Designing an antibody Fv against a Blautia HPr protein

A lone phenylalanine, set in a helix alongside valine and leucine, is the most distinctive residue of this site, with charged and polar side chains around it. The target is a Blautia protein annotated as a PTS HPr component phosphorylation site, possibly one domain of it. All structures here were computed, and every statement about binding comes from a prediction of the interface, not a measurement.

Target sequence: MDRFFIELNTQERVEEYLRIMGKYEGDVKILAGDYEVDGKSVLGIFSLDLSHPVEIILYAADEEIKKRLEKFRV

Starting Fv: VH: EVQLQESGPSLVKPSQTLSLTCSVTGDSFTSDEMSWIRKFPGNKLEYMGYILNKGNPNYHPSLKSRISITRDTSKNQHYLQLSSVTTEDTATYYCANTSLDYWGEGTLVTVSA VL: DIVLTQSPATLSVTPGDSVSLSCRASQSVLSFLHWYQQKSHESPRLLIKYADILESGIPSRFSGSGSGTDFTLSINSVETEDFGMYFCQQQSTSPLTFGGGTKLEIK

The predicted pose of the binder on its target:
């Protein structure tokens, strides 16, 4: 299980993030305050306050996915 | 493996409330979230609304005056209620997760006098 | 509401043919466009997500392309199990909408 903060503060970043997660086989959550959503769900992601970094939790190890997510990491 | 199963009456009279249950079984990380979709005769699909882990349900604007999406997390069940139905509400009703990659089998509901 | 227009409405082919199905959006949906297959008496099955990402377990003869407003689902060498309805679906803008579908049928 890997946890870190990411910045998804533009529609383009959200699109790129979701496309990366489209290739990820494991479960993923995104946390923002009291909200917890499916990190593969566009509906969930856009329901959050994305003006600030959010926390991602990757439940299955995947070094390639983590490497691709580095551009979003804060 | 996640499985979704809709249940409820197959026949509802006009002006009544259609009530459906979606039961979630298997390992589901996001069982607190759910979407409802219906397919009309003639193959038209309509996304009815959804509920996320927190916050209020979100409904299609054309339905929001008569739709209710709720859940009971202790039972791993989600519920759809559609009030004041007419024959135009005849459709196959599906539950699905919010990313729409897991769908239930669907249940046909006919609204007829 | 974003209207998704699928064409053709019906496509009649012989097994072994290669085909392309079109989905056009009334405004840009970026790459938030997904493709579903629905056979008779079955639930929709996700084929392609985010325009061009093949869902796990879907045969590689299926592929997707496009962005913005114009999208294509391609089936290379159609098999008999591929006959049925195909729908596109957008998740860019609420309310979420589906296309009217393309029926793929045997010639």
């Amino acid at each position: 299980m890997d946890r870190f903060f990411i910045e998804l503060n533009t529609q383009e970043r959200v699109e790129e993030y979701l496309r990366i997660m489209g290739k990820y086989e494991g479960d993923v959550k995104i946390l923002a305050g009291d909200y917890e959503v499916d990190g593969k769900s566009v509906l969930g992601i856009f329901s959050l306050d994305l003006s600030h970094p959010v926390e991602i939790i990757l439940y299955a190890a995947d070094e390639e996915i983590k490497k691709r997510l580095e551009k979003f990491r804060v | 493996e996640v499985q979704l199963q809709e249940s409820g009456p197959s026949l509802v009279k006009p002006s009544q409330t259609l009530s459906l249950t979606c039961s979630v079984t298997g390992d589901s990380f996001t069982s607190d979230e759910m979407s409802w979709i219906r397919k009309f005769p003639g193959n038209k699909l309509e996304y009815m609304g959804y509920i996320l882990n927190k916050g209020n349900p979100n409904y299609h604007p054309s339905l929001k005056s008569r739709i209710s999406i709720t859940r009971d997390t202790s039972k791993n069940q989600h519920y759809l209620q559609l009030s004041s139905v007419t024959t135009e509400d005849t459709a196959t009703y599906y539950c699905a997760n919010t990313s729409l990659d897991y769908w239930g089998e669907g249940t046909l509901v006919t609204v007829s006098a | 509401d974003i209207v998704l227009t699928q064409s053709p409405a019906t496509l009649s082919v012989t097994p072994g043919d290669s085909v392309s199905l079109s989905c056009r959006a009334s405004q840009s949906v970026l790459s938030f466009l997904h493709w579903y297959q629905q056979k008779s008496h079955e639930s929709p099955r996700l084929l392609i997500k985010y325009a061009d990402i093949l869902e796990s377990g879907i045969p590689s003869r299926f592929s997707g392309s496009g962005s913005g407003t114009d999208f294509t689902l391609s089936i290379n060498s159609v098999e008999t199990e591929d006959f049925g309805m195909y729908f596109c679906q957008q998740q860019s803008t609420s309310p979420l909408t589906f296309g009217g579908g393309t029926k793929l049928e045997i010639k």

Numbering runs sequentially along each chain rather than by an antibody scheme. Each candidate was made from, and compared with, the reference, meaning the best design up to that point.

The first candidate was heavy-chain G55M + N56R + light-chain S94Q, and predicted binding was stronger. Heavy-chain Gly55 had only grazed target Tyr35, whereas methionine lay against both Tyr35 and Ser47, as a long, flexible, nonpolar side chain can. Heavy-chain Arg56 found no steady partner, and light-chain Gln94 just reached target Leu43. The methionine made the clearest new contact, though its contribution was not isolated. This became the reference.

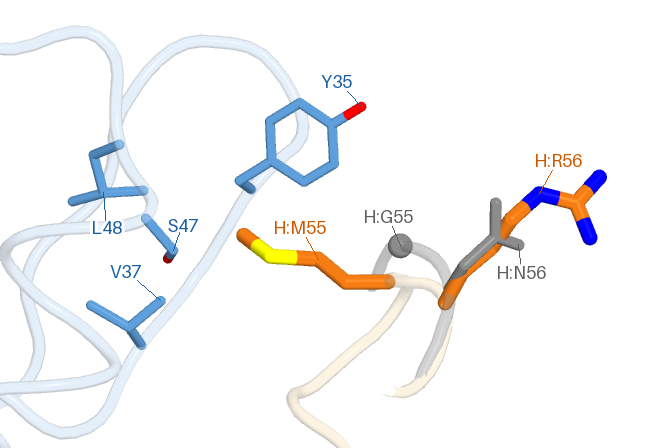
Heavy-chain G55M + N56R near target Tyr35 and Ser47, with old side chains gray, new ones orange and target residues blue. Dashes in these pictures mark polar contacts in a single prediction; only those that persist from model to model count as bonds in the text.

With heavy-chain Y50W + S99V + light-chain Y50K + L96Q, computed binding went down sharply. In the reference, heavy-chain Tyr50 and light-chain Leu96 had covered target Leu43, while light-chain Tyr50 rested on Leu18, Arg19 and Val42. The candidate could not be placed reliably, so its contacts are unknown. Putting charged or polar groups against these largely nonpolar surfaces is one plausible cause.

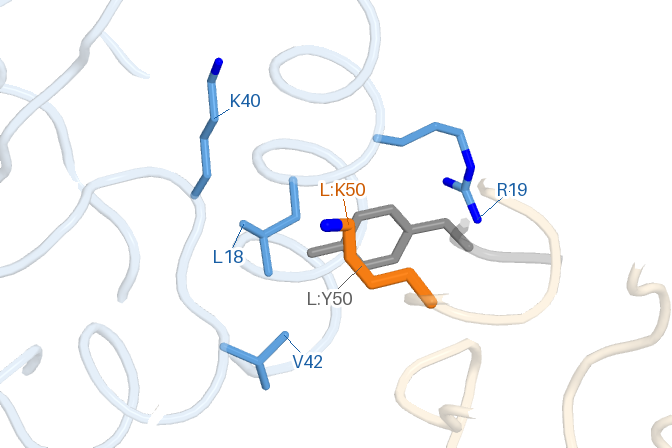
Light-chain Y50K near target Leu18, Arg19 and Val42.

Light-chain L30V + Y50L + S56T + Q94E left predicted affinity about level. Leu50 kept the tyrosine's contacts with target Leu18 and Arg19, including the backbone hydrogen bond, but not Val42, which suggests that a ring is optional there. The shorter Val30 drew back from target Gln11 and Glu15, and light-chain Ser31 lost its backbone hydrogen bond to Glu15. Positions 56 and 94 stayed peripheral. Nothing was carried forward.

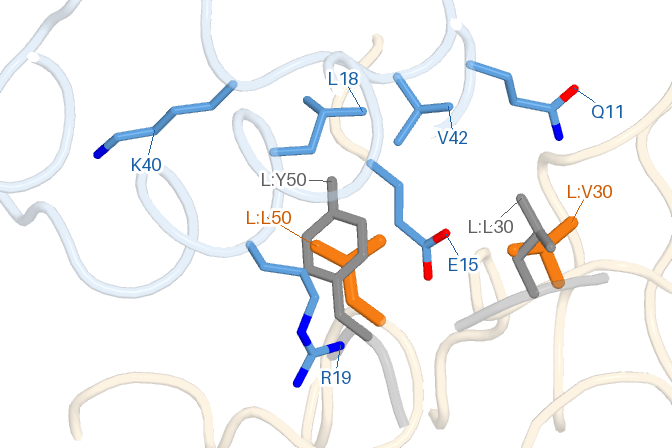
Light-chain Y50L + L30V near target Gln11, Glu15, Leu18 and Arg19.

For heavy-chain T30N + M55G + R56Q + light-chain S31T, the predicted effect was neutral. Light-chain Thr31, which retains a hydroxyl, preserved serine's hydrogen bonds to target Glu15 and added packing, while heavy-chain Asn30 sat closer against target Asp38. Restoring heavy-chain Gly55 gave up the Tyr35 and Ser47 contacts. Gains and losses may have cancelled, or the methionine may have mattered little. The reference stayed.

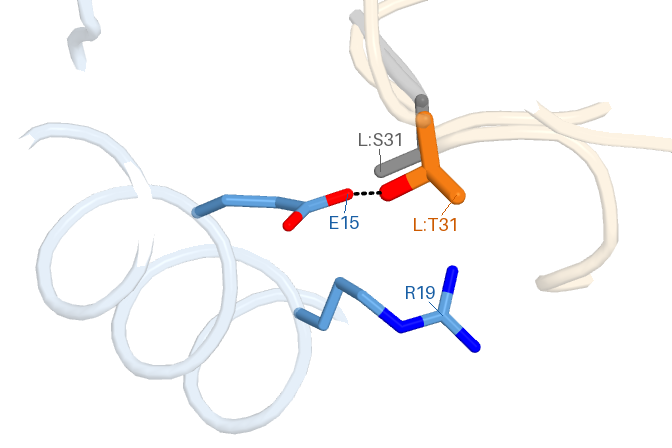
Light-chain S31T beside target Glu15 and Arg19.

Next came heavy-chain D27W + light-chain L30P + L96F, with weaker predicted binding. The tryptophan removed a like-charge approach to the target's own Asp27 but found no lasting contact. Light-chain Pro30 only brushed target Gln11 and Glu15, and Phe96 still met Leu43. Heavy-chain Phe29, meanwhile, left target Asp27, Val28 and Tyr59 for Glu36, so a disturbed CDR-H1 loop may have outweighed any electrostatic relief.

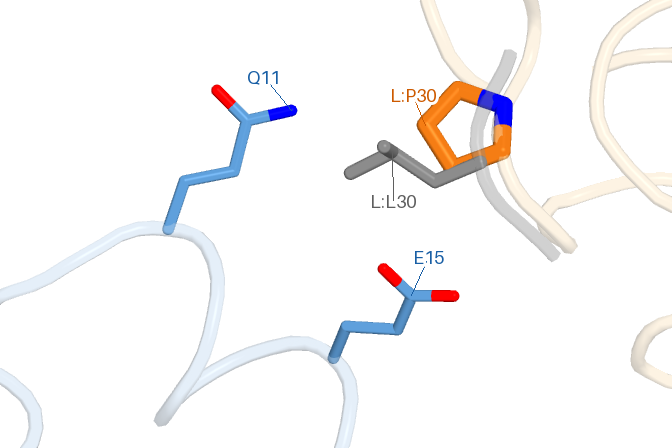
Light-chain L30P beside target Gln11 and Glu15.

Computed binding hardly moved with light-chain S31N + I53L + Q91E. Asn31 lost the hydrogen bonds to target Glu15, Leu53 kept Arg19 but not Lys23, and Glu91 lay against Val42 as glutamine had. Heavy-chain Phe29 gained a backbone hydrogen bond to target Lys29. That may have compensated, but the Glu15 bonds did not appear indispensable. These mutations were not kept.

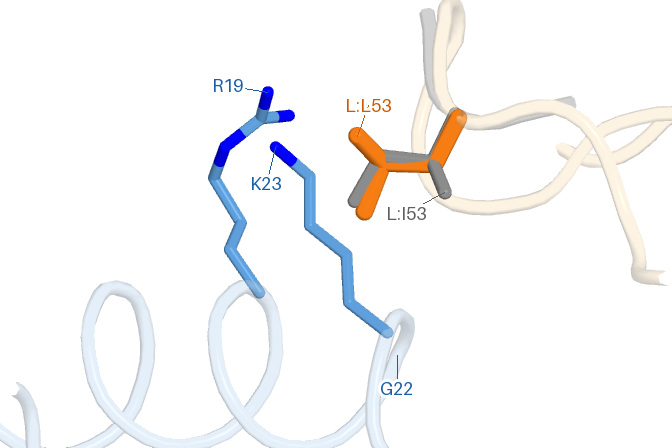
Light-chain I53L near target Arg19, Gly22 and Lys23.

Heavy-chain L52V + light-chain I53T + S56E gave much lower predicted affinity. Heavy-chain Leu52 had rested on target Gly44, where the absence of a side chain lets a partner approach the helix closely, and valine scarcely reached it. Light-chain Thr53 gave up most of isoleucine's contact with target Arg19 and Lys23, while Glu56 brought negative charge near Glu25. Both lost packing and repulsion could have contributed.

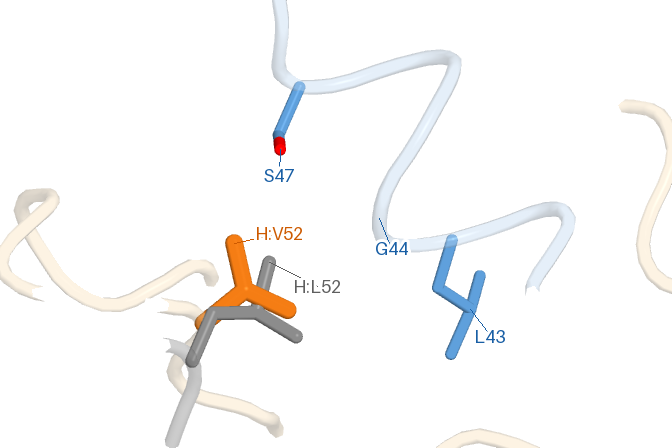
Heavy-chain L52V near target Leu43, Gly44 and Ser47.

The predicted effect of heavy-chain S99A + light-chain Q91L + S92L was positive. Heavy-chain Ala99 settled against target Lys40, which serine had only skimmed. Light-chain Leu91 offered target Val42 a hydrocarbon partner in place of an amide, Leu92 reached Gln11, and heavy-chain Tyr47 joined the residues around Leu43. Closer nonpolar packing is a reasonable reading, although the mutations cannot be separated. All were carried into the new reference.

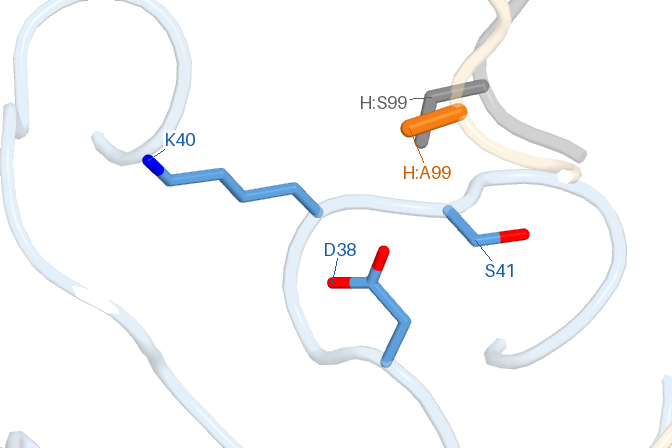
Heavy-chain S99A near target Asp38, Lys40 and Ser41.

Computed binding went down with heavy-chain T30P + light-chain F32L + Y50K. Light-chain Phe32 had spanned target Glu15, Leu18, Val42 and Phe46, and the smaller leucine missed Leu18. Light-chain Lys50 retained the backbone hydrogen bond to target Arg19 but stopped packing against it, perhaps because both are positive. Heavy-chain Pro30 lost target Asp38, and neighbouring Phe29 slipped off Asp27, Lys29 and Tyr59.

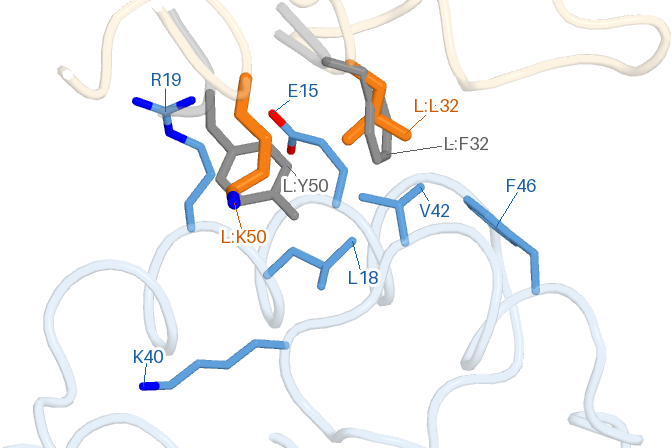
Light-chain F32L + Y50K near target Glu15, Leu18, Arg19, Val42 and Phe46.

Predicted affinity was also lower for heavy-chain E33S + light-chain L91W + Q94L. Heavy-chain Glu33 had hydrogen-bonded to the backbone of target Asp38 despite their like charges, and serine lost that bond along with the repulsion. Light-chain Trp91 touched target Leu43 as well as Val42, and Leu94 remained marginal, but heavy-chain Ala99 lost Lys40. The larger ring's extra reach was not enough in this combination.

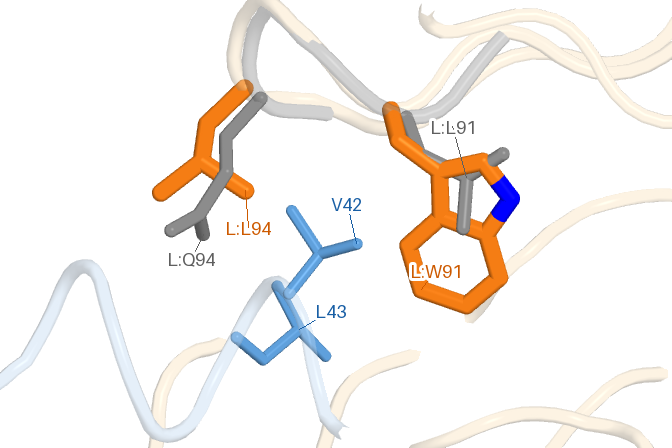
Light-chain L91W + Q94L beside target Val42 and Leu43.

Light-chain S31Y + K49Q + D52P + S56N made predicted binding far weaker. Pro52 still touched target Arg19 but could not replace aspartate's salt bridge. Gln49 lost lysine's hydrogen bond to the backbone of target Gly22, and Asn56 lost serine's to Glu25. Tyr31 lay against target Glu15 and Arg19, retaining only the backbone bond to Glu15. Stripping away these polar links together probably cost more than the new packing returned.

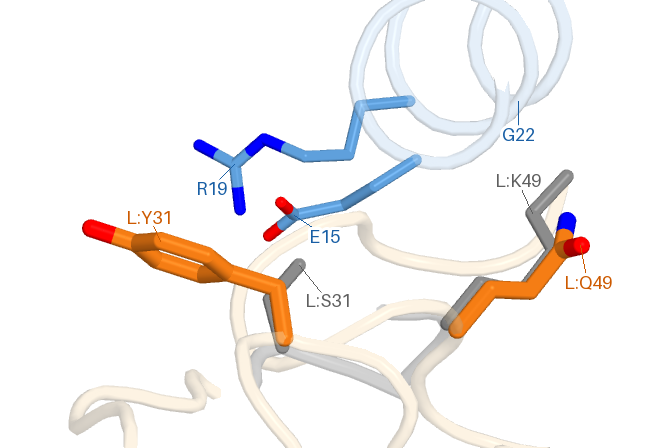
Light-chain S31Y + K49Q near target Glu15, Arg19 and Gly22.

Light-chain F32H + I53V + L91P had a strongly negative predicted effect. Histidine, smaller and more polar than phenylalanine, made only glancing contact with target Glu15, Leu18 and Val42, and none with Phe46. Val53 shifted from target Arg19 toward Gly22, and Pro91 still touched Val42. Poorer coverage of the hydrophobic patch is a likely cause, though proline could also have strained CDR-L3.

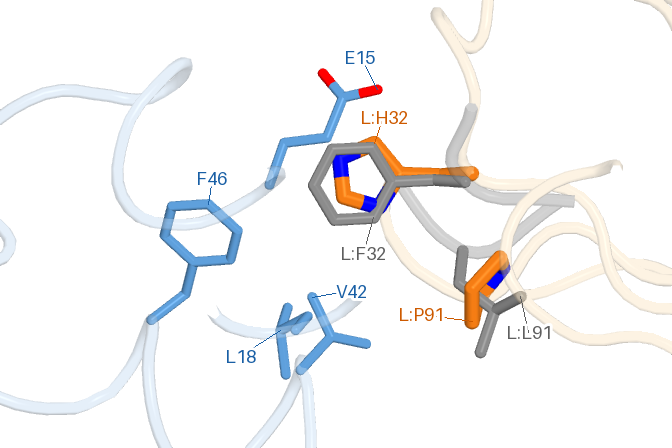
Light-chain F32H + L91P near target Glu15, Leu18, Val42 and Phe46.

With light-chain F32P + I53M + L91D, predicted affinity was again much lower. Pro32 kept none of the phenylalanine's contacts, and Asp91 placed a charge against nonpolar target Val42. Met53 covered target Arg19, Gly22 and Lys23, making it the least likely culprit. The heavy chain also lost contacts with target Glu36, Asp38 and Lys40, suggesting that the disturbance spread across the interface.

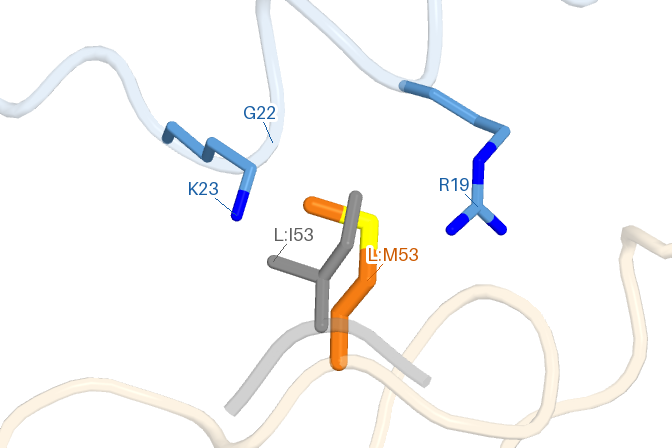
Light-chain I53M near target Arg19, Gly22 and Lys23.

Computed binding went down steeply for light-chain S31N + F32H + L96E. No trustworthy bound arrangement emerged, so only the old contacts can guide an explanation. Asn31 had been tolerated earlier, which points toward the loss of Phe32 from the hydrophobic patch, a glutamate where Leu96 had met target Leu43, or both.

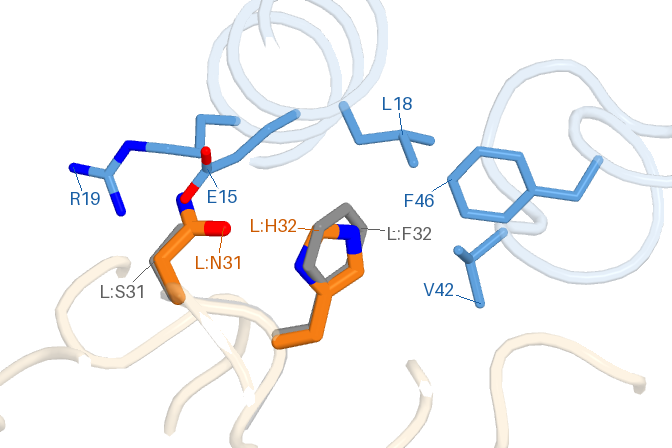
Light-chain F32H + S31N, laid onto the earlier design's pose, near target Glu15, Leu18, Val42 and Phe46.

Heavy-chain T30N + light-chain V29I + L30F + S31T gave higher predicted affinity. Heavy-chain Asn30 added a hydrogen bond to target Asp38, a natural partner for an amide donor, and heavy-chain Glu33 no longer crowded that aspartate's charge. Light-chain Thr31 preserved the bonds to target Glu15, Ile29 had no stable contact, and Phe30 touched Gln11 and Glu15 less than leucine had. The changes around Asp38 may explain the gain, but T30N and S31T had also appeared in a neutral candidate, so context may matter. This became the reference.

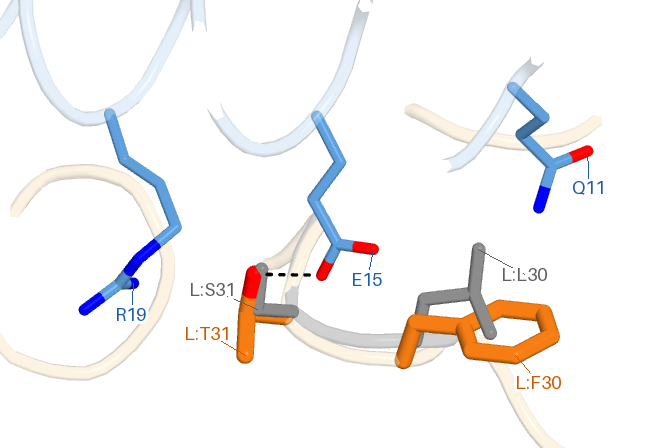
Light-chain S31T + L30F near target Gln11, Glu15 and Arg19.

For heavy-chain Y50D + N97K + light-chain T31S + Y50R, predicted binding was much weaker. Heavy-chain Asp50 lost the tyrosine's contact with target Leu43, Lys97 found no partner, and Leu52 came off Gly44. Light-chain Arg50 hydrogen-bonded to the backbone of target Leu18 but left Arg19, while Ser31 kept its bonds to Glu15. A new salt bridge from heavy-chain Lys54 to target Glu36 apparently could not offset these losses.

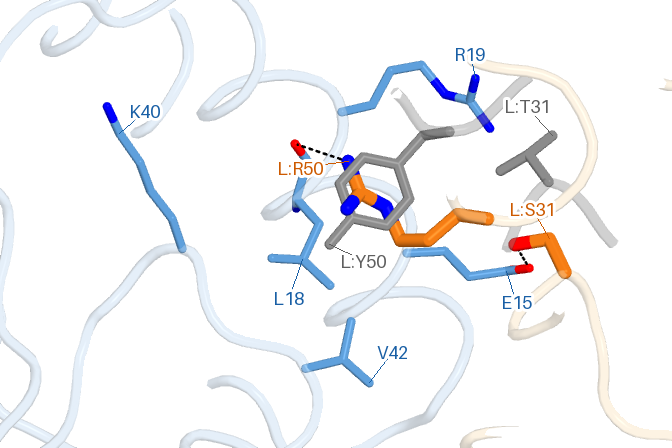
Light-chain Y50R + T31S near target Glu15, Leu18, Arg19 and Val42.

The best design was therefore the last reference, carrying heavy-chain T30N + G55M + N56R + S99A and light-chain V29I + L30F + S31T + Q91L + S92L + S94Q. Its predicted binding was far stronger than the starting design's, and its interface was modelled with confidence.

Final Fv: VH: EVQLQESGPSLVKPSQTLSLTCSVTGDSFNSDEMSWIRKFPGNKLEYMGYILNKMRPNYHPSLKSRISITRDTSKNQHYLQLSSVTTEDTATYYCANTALDYWGEGTLVTVSA VL: DIVLTQSPATLSVTPGDSVSLSCRASQSIFTFLHWYQQKSHESPRLLIKYADILESGIPSRFSGSGSGTDFTLSINSVETEDFGMYFCQQLLTQPLTFGGGTKLEIK

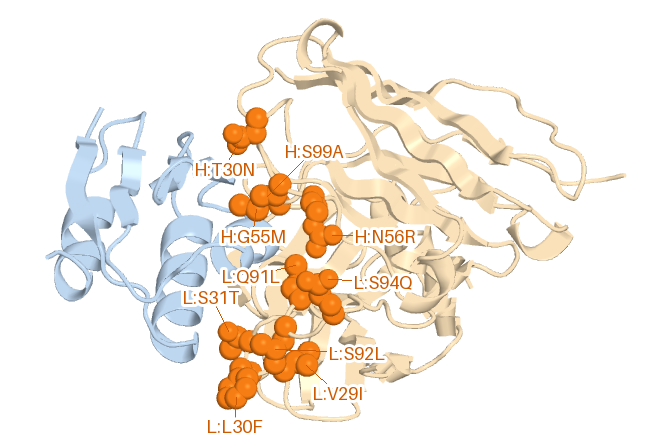
The final complex, with the target pale blue, the binder pale orange and side chains that differ from the start as orange spheres.

The predictions favor nonpolar cover for target Val42, Leu43, Gly44 and Phe46, supplied by light-chain Phe32, Leu91 and Leu96 and heavy-chain Tyr50 and Leu52. Every candidate that replaced Phe32, Leu96 or either of those heavy-chain residues had weaker predicted binding, though always alongside other mutations. Target Leu18 and Arg19 suit tyrosine or leucine at light-chain 50, with a sizeable aliphatic residue at light-chain 53. Heavy-chain Phe29, Met55 and a small Ala99 extend the packing.

Around that core, the predictions favor matched polar partners: light-chain Asp52 for target Arg19, Lys49 for the Gly22 backbone, Ser56 for Glu25 and, less strictly, serine or threonine at 31 for Glu15, with heavy-chain Asn30 for target Asp38. They argue against positive charge at light-chain 50, an acid facing target Leu43 or Glu25, proline at the contacting loop positions tried, and shrinking the side chains that cover the hydrophobic patch.